User: How can a nanobody grip a surface where greasy side chains sit among charges of both signs? The target is 30S ribosomal protein S3Ae, and its site spans strands, helices and a loop.

Target: MAIKRKKKKEWIPIVSPEYLGKKEIGEILVDEKEKAIGRRIILSVIDVTGDYNKYYMKIGFMVTKVQDGKALLDFDSIECLRDYIARMVLRRVTRIDAIQDLKTKDGYLLRVKSIIVVYSKITRDIQRKLRSKAEEMIKNFVENSDIGNFVNSVLNDSWKNKIIKELNKIYPVRYFEFRKIEVKKRPSQ

Starting nanobody: QVQLQESGGGLVQAGGSLRLSCAASGHVFNIIDMGWFRQAPGKEREFVGAIRWRRGKTSYADSVKDRFTISRDNAKNTVYLEMNNLKPEDTAVYYCAARVRSSEGGQLIYEEFYWGQGTQVTVSS

The predicted pose of the binder on its target:
Amino acid sequence: MAIKRKKKKEWIPIVSPEYLGKKEIGEILVDEKEKAIGRRIILSVIDVTGDYNKYYMKIGFMVTKVQDGKALLDFDSIECLRDYIARMVLRRVTRIDAIQDLKTKDGYLLRVKSIIVVYSKITRDIQRKLRSKAEEMIKNFVENSDIGNFVNSVLNDSWKNKIIKELNKIYPVRYFEFRKIEVKKRPSQ
Amino acid sequence: QVQLQESGGGLVQAGGSLRLSCAASGHVFNIIDMGWFRQAPGKEREFVGAIRWRRGKTSYADSVKDRFTISRDNAKNTVYLEMNNLKPEDTAVYYCAARVRSSEGGQLIYEEFYWGQGTQVTVSS
């Protein structure tokens, strides 16, 4: 009769997706390498971009494959820290939220939650115009992007900056942010 | 749970120097980096500098490069900010920050971001 030894855990590298440079961005501790598949990993955007001014933003990945002893990642989520969002609304402001379920060109179903913050109270009509314009632009951006373009455009603020510019034509905005984005369904593989 | 305690702030004349310290306590086993942010009245919190905990690589905001130096004492879980040639625009509340990797169970791995209470630095002209 053999005494069963506890299997030793090991660290394996996690590798960012091709659209984020396919770089080793960390390690995870696993019992068995194949059990890593399906694991979700939440990191600071700092670890992906090196930009410390993105301290308020987290990015989530899912392990989709283990290859050559490495866990290969795919995008799963982006989320702003709750206290960062709370600080946006500390003063007398109007907060406008939008939640959209949208599909990328390559078939990712995303739930995109965005926030518009303006100084002072504004009429319900102006609120509707701001929300509708943001929702329209976000829908167009997502539906005309593959997942890689989507993720990079959120991380480099290119869509945020374009949206802010257009919203300012309707009414001056203090903030616009993608407060949370999550993958609801991945394309079939 | 990590607690951060800043010290070393105060009033200094332009051209002067200050040294800030920040000690980390609690569950500090997996520190990724520590560093400093600052916030002046009416402005957004901005990055000042950070040091990678294991390897010691430093990063600085352009506005403080060559005037500020970050160092660490891993044994004491303490980060330091040497501020030289201080200017009135350096006046702010300085916040210590730490990123710590959580090794919690299941299929999630977290990074947690902790803040100190802040210490006031005032640079008079």

Reply: It has to cover the nonpolar patches while leaving polar groups with partners or access to water. Every structure and change in binding here is a prediction, not a measurement. Numbering runs sequentially along each chain, with no antibody scheme. Each step mutates the template, meaning the best design so far.

User: Binder CDR3 residues L108 and Y110 rest on target R40 and I42, respectively. What do L108R and Y110I do?

Reply: Predicted binding is about the same, so the template stays. R108 lies against target W11 and forms a salt bridge with E27, while I110 only grazes K58. The gains may offset the lost packing.

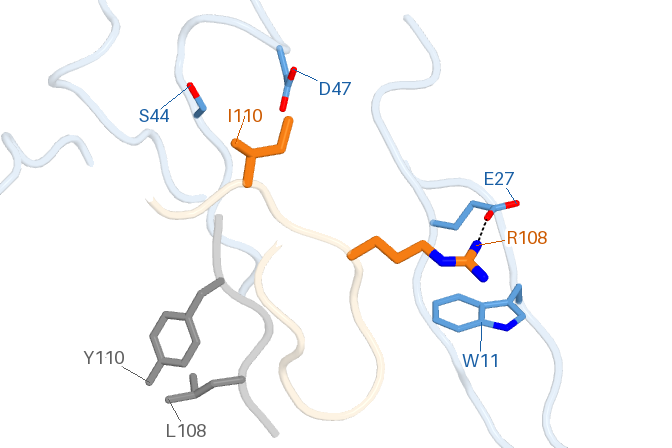
L108R and Y110I near target W11, E27, S44 and D47, with old side chains gray, new ones orange and target residues blue. Only one of the repeated predictions is pictured each time, with dashes for its possible hydrogen bonds; some don't hold up in repeat predictions, and the text doesn't count them.

User: What about Q107G with L108Y? These binder residues lean on target R39 and R40.

Reply: No real change is predicted, and neither is kept. Y108 covers target R40 and I42, perhaps compensating for glycine's faint contact.

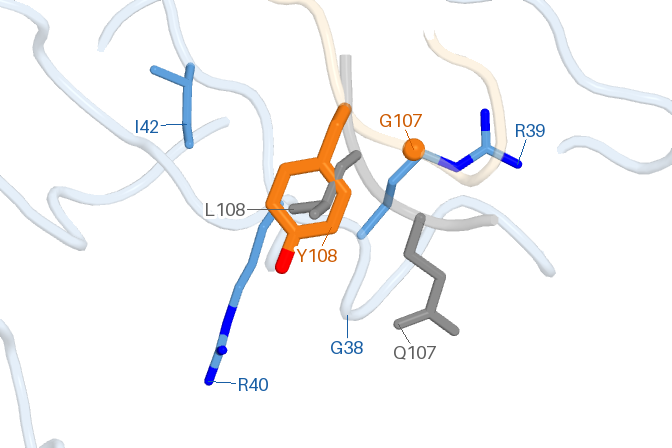
Q107G and L108Y beside target R39, R40 and I42.

User: In CDR1, binder D33 packs against and hydrogen-bonds to target Y52, which S59 of CDR2 brushes. How do D33K and S59A fare?

Reply: They are predicted to impair binding severely, leaving no reliable pose. Replacing a short hydrogen-bond acceptor with a long cation is the likelier cause, though it is not tested alone.

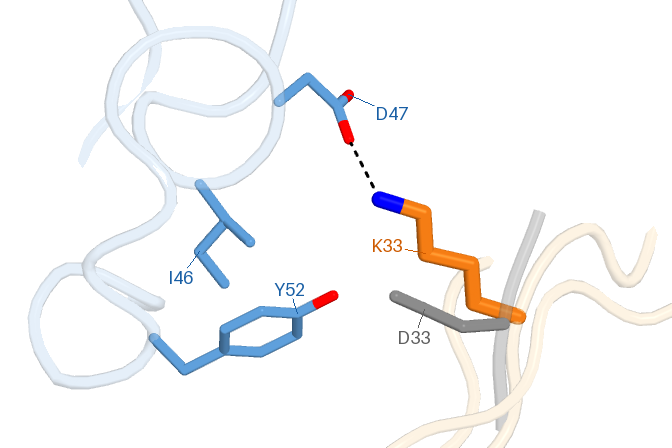
D33K with target I46, D47 and Y52.

User: And S59T with I109L? Besides S59's light touch on target Y52, binder I109 meets I28 and pairs its backbone with I42.

Reply: Binding is predicted to hold level, so the template stands. T59 has no lasting contact. L109 loses the backbone bond but packs against target I28 and I41, apparently a fair exchange.

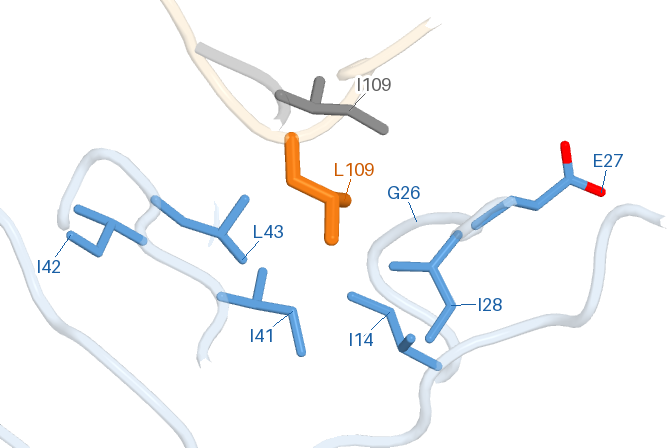
I109L among target I28, I41 and I42.

User: Binder R99, in CDR3, lies on target I46 and forms a salt bridge with D47, while Q107 contacts R39. What follows from R99V and Q107W?

Reply: The pair is predicted to impair binding greatly, and no dependable pose emerges. Valine cannot make the salt bridge, although tryptophan's bulk could also contribute.

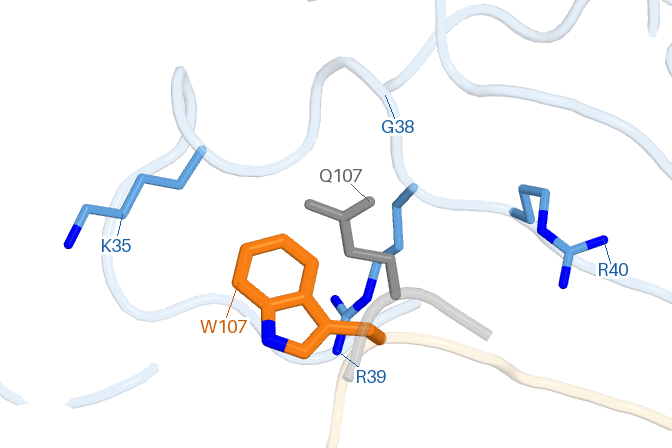
Q107W near target K35, R39 and R40.

User: Suppose L108Y joins I109L, changing the binder residues on target R40, I28 and I42.

Reply: Predicted binding hardly moves, and both are dropped. Y108 covers target R40 and I42, and L109 covers I28 and I41. These strands seem to accept several hydrophobic shapes.

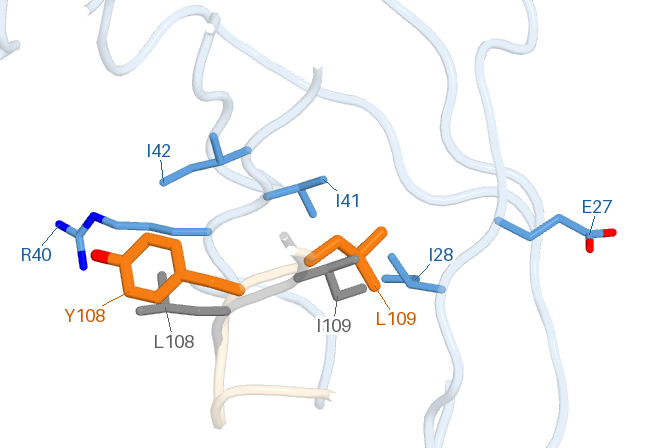
L108Y and I109L against target I28, R40, I41 and I42.

User: Take A50K, G106T, Y110E and F113H. Binder A50 touches target Y52, Y110 touches I42, F113 touches Y55, and G106 has no steady partner.

Reply: Together they are predicted to impair binding sharply, with no trustworthy pose. Putting charged or polar groups into nonpolar contacts is plausibly costly, but no single mutation can be blamed.

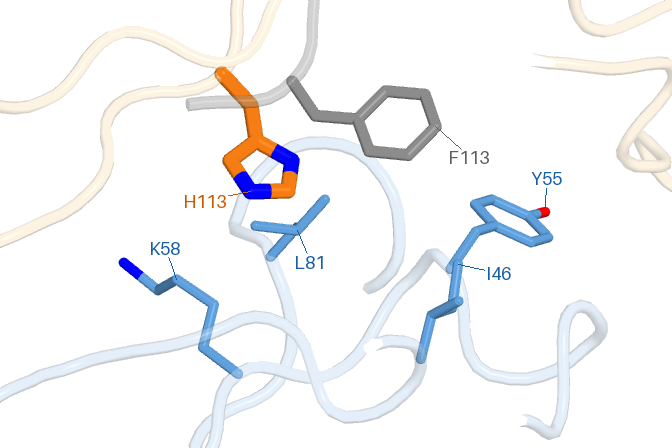
F113H near target I46, Y55 and L81.

User: What of R99K, R101Y, I109L and Y110T? Binder R99 holds target I46 and D47, I109 and Y110 lie along I28 and I42, and R101 makes no stable contact.

Reply: This set is predicted to impair binding heavily, and the pose becomes uncertain. Lysine keeps the charge but lacks arginine's flat, multi-donor tip. That may matter, though the other mutations cloud the comparison.

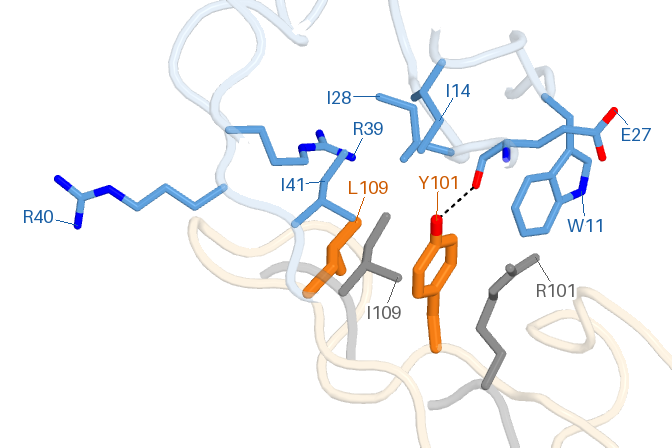
I109L and R101Y with target W11, I28, R39 and I41.

User: How about R99Y, L108F, I109V and F113W? The old binder residues contact target I46 and D47, R40, I28 and I42, and Y55, in that order.

Reply: They are predicted to impair binding badly, again without a credible pose. Larger rings may crowd the site, and the missing R99 salt bridge is a recurring suspect.

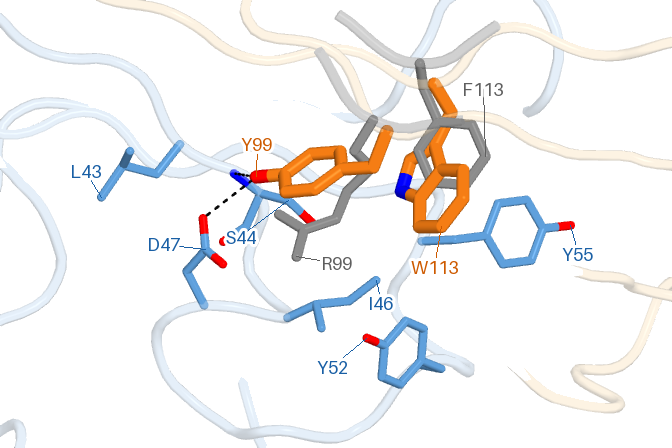
R99Y and F113W near target I46, D47 and Y55.

User: Binder G106 has no regular partner, and Q107 rests on target R39. What happens with G106D and Q107G?

Reply: These are predicted to improve binding, and both enter the template. D106 only skims target L29, and G107 skims I28, L29 and R39. Such faint contacts explain little, though glycine may let the loop settle differently.

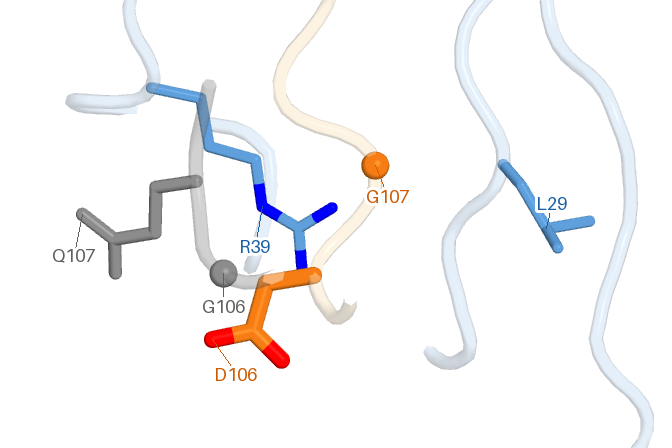
G106D and Q107G beside target L29 and R39.

User: Next come F29S and E111T. Binder F29 has no steady target contact. E111 packs against target L43 and bonds to the I42 and S44 backbones, but sits near the like-charged D47.

Reply: The combination is predicted to impair binding and is set aside. T111 hydrogen-bonds to target D47 but gives up the strand contacts, which may outweigh the relief from repulsion. S29 makes no contact, yet could affect CDR1's shape.

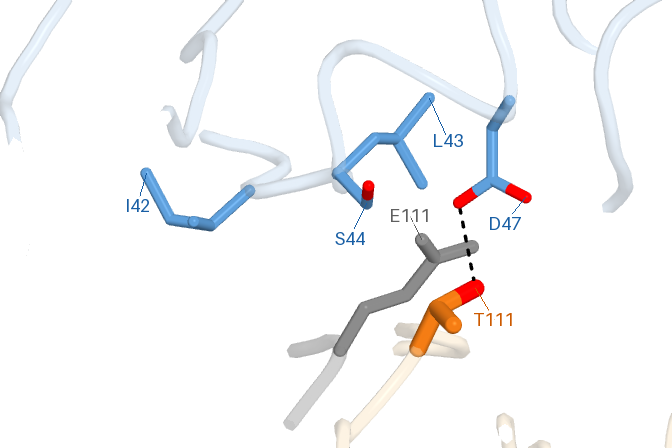
E111T with target I42, L43, S44 and D47.

User: And R52K with S103V? In this template, binder R52 only brushes target D47 and Y52, and S103 has no stable partner.

Reply: The pair is predicted to improve binding and is carried forward. K52 grazes target Y52, and V103 finds no steady contact. Binder R45 leaves target Y55 but also escapes the like-charged R87, which might help. The local contacts do not explain the gain.

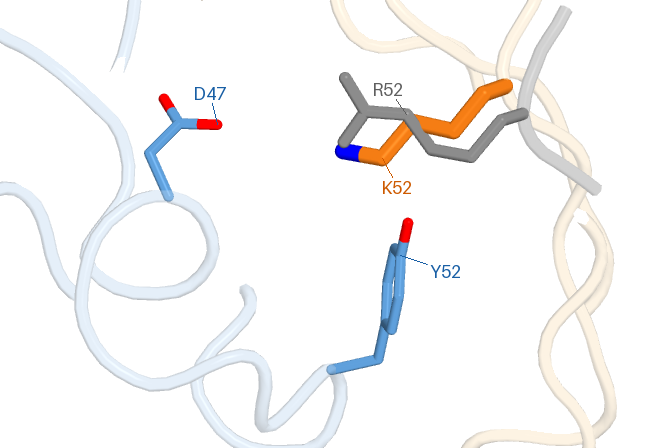
R52K near target D47 and Y52.

User: What if I109L accompanies E111T? Binder I109 holds target I28 and I42, and E111 runs along I42, L43 and S44.

Reply: That is predicted to impair binding, so neither stays. L109 moves to target W11 and E27, and T111 bonds to D47. Binder D106 gains a backbone bond to target R39, but L108 leaves R40. Losing the backbone pairing with I42 probably loosens the loop.

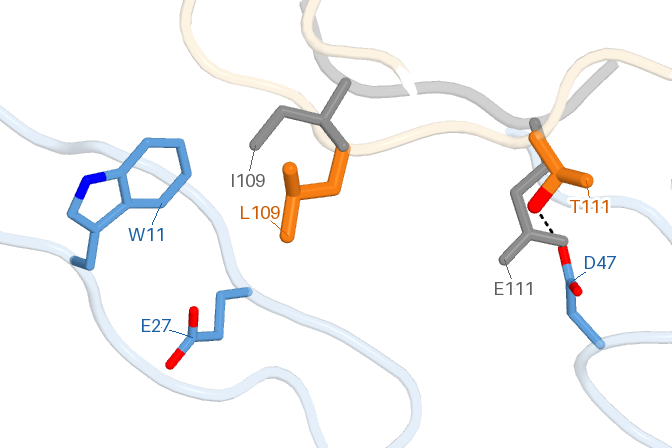
I109L and E111T with target W11, E27 and D47.

User: Consider R99Q and E111M, replacing the binder's contacts with target I46 and D47 and with the I42 to S44 stretch.

Reply: They are predicted to impair binding substantially. M111 retains target I42 and L43 but loses the S44 bond. Q99 bonds to S44 instead of holding I46 and D47. Every R99 replacement so far accompanies a large predicted loss, suggesting that arginine matters, though it is never changed alone.

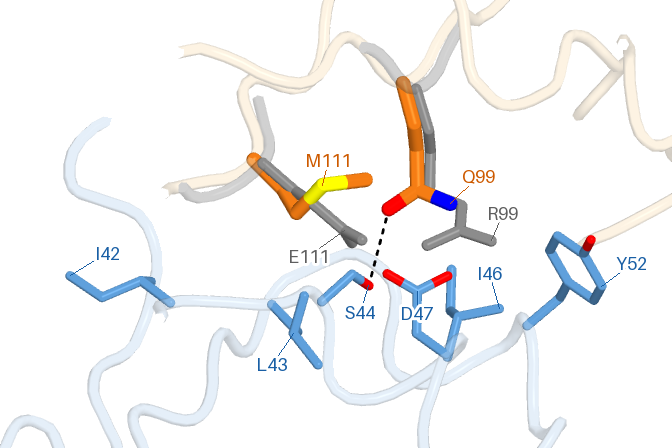
R99Q and E111M among target L43, S44, I46 and D47.

User: What about R54Y, S59N, Y110W and F113Y? Binder R54 has no steady partner, S59 and Y110 graze target Y52 and I42, and F113 packs against I46 and Y55.

Reply: These are predicted to impair binding markedly. N59 now rests on target Y52, while the others keep much the same contacts, so the cause is unclear. Burying the hydroxyl of Y113 is one possibility.

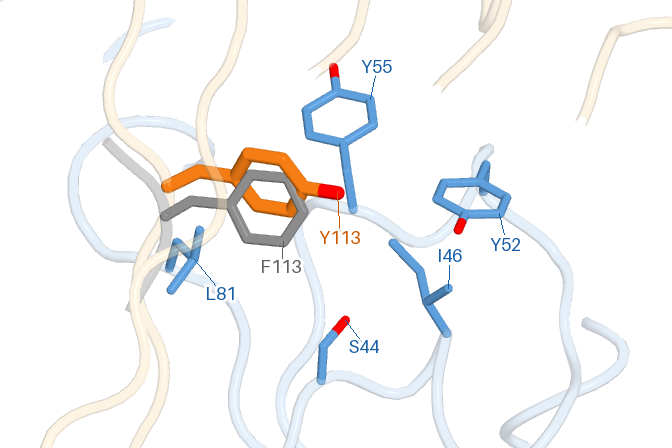
F113Y near target I46, Y52 and Y55.

User: Now E104S, L108Y, Y110F and E111T. Binder E104 lacks a stable contact, L108 covers target R40 and I42, Y110 brushes I42, and E111 lines I42 to S44.

Reply: This group is predicted to improve binding and becomes the template. The pose shifts. Y108 packs against target I28, I41 and L43 and bonds to the I42 backbone, while T111 packs against and bonds to D47. F110 makes only light contacts, and S104 no steady ones.

Binder I109 releases target I28 and I42, but V103 reaches W11, framework E44 bonds to Y84, and R45 regains Y55. Y108 may take over the grip on the strand, making T111 affordable here, though the credit belongs to the group.

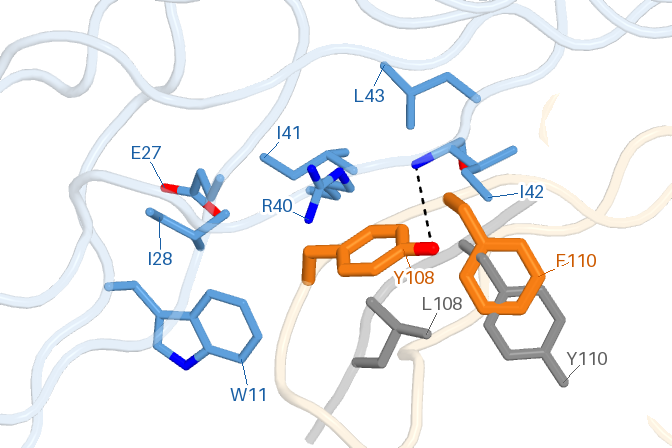
L108Y and Y110F with target I28, I41, I42 and L43.

User: How do K52H and Y108F compare? Binder K52 grazes target Y52, and Y108 holds I28, I41, L43 and the I42 backbone.

Reply: They are predicted to impair binding considerably and are discarded. F108 keeps only target I41, and H52 has no steady contact. Binder E44 and G107 also lose their bonds to target Y84 and R39. The tyrosine hydroxyl probably anchors the ring, though K52H may share responsibility.

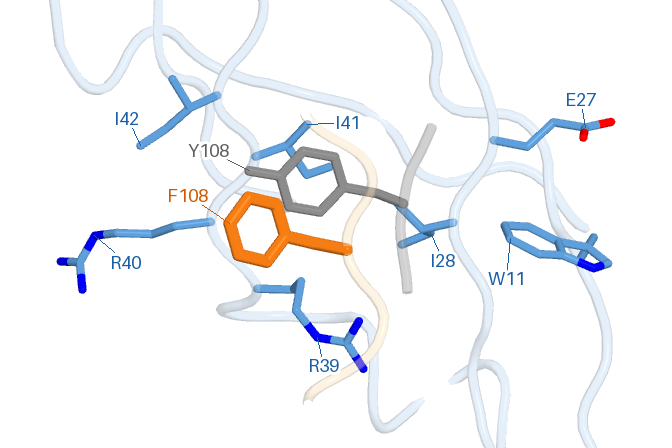
Y108F near target I28, I41 and I42.

User: And D106G with F113L? Binder D106 makes a backbone hydrogen bond to target R39, and F113 sits on I46 and Y55.

Reply: Predicted binding is essentially unchanged, and the template stays. G106 keeps the bond, which needs no side chain. L113 retains target Y55 but loses I46, so a smaller hydrophobe seems tolerable.

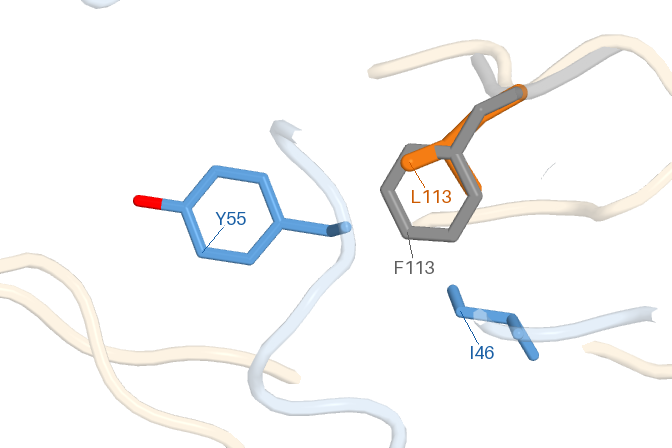
F113L beside target I46 and Y55.

User: Which design comes out best, and what does this target want?

Reply: The best carries R52K, S103V, E104S, G106D, Q107G, L108Y, Y110F and E111T. It is predicted to bind far better than the start, with a confidently modelled interface.

Final nanobody: QVQLQESGGGLVQAGGSLRLSCAASGHVFNIIDMGWFRQAPGKEREFVGAIKWRRGKTSYADSVKDRFTISRDNAKNTVYLEMNNLKPEDTAVYYCAARVRSVSGDGYIFTEFYWGQGTQVTVSS

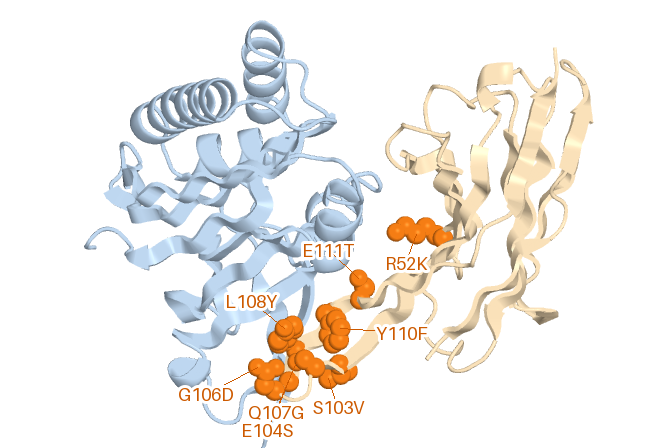
The final complex, with the target pale blue, the binder pale orange and side chains that differ from the start as orange spheres.

The predictions favor aromatic and nonpolar cover for the target's loop tyrosines. Binder F37, F47 and A50 surround target Y52, with D33 supplying a hydrogen bond, while F37, F113 and W115 meet Y55. At target I46 and D47, they favor arginine at binder 99.

Along the strands, they favor tyrosine at binder 108, offering both a ring and a hydroxyl, together with threonine at 111 beside target D47. Binder V103 and I109 provide hydrophobic cover for target W11, and positions 106 and 107 bond through their backbones, where glycine suffices.

They argue against replacing binder R99 or D33, placing charges in the nonpolar contacts, or giving up hydrogen bonds to the target's I42 backbone without another grip on the strands. Since the mutations come in groups, each single-residue preference remains an inference.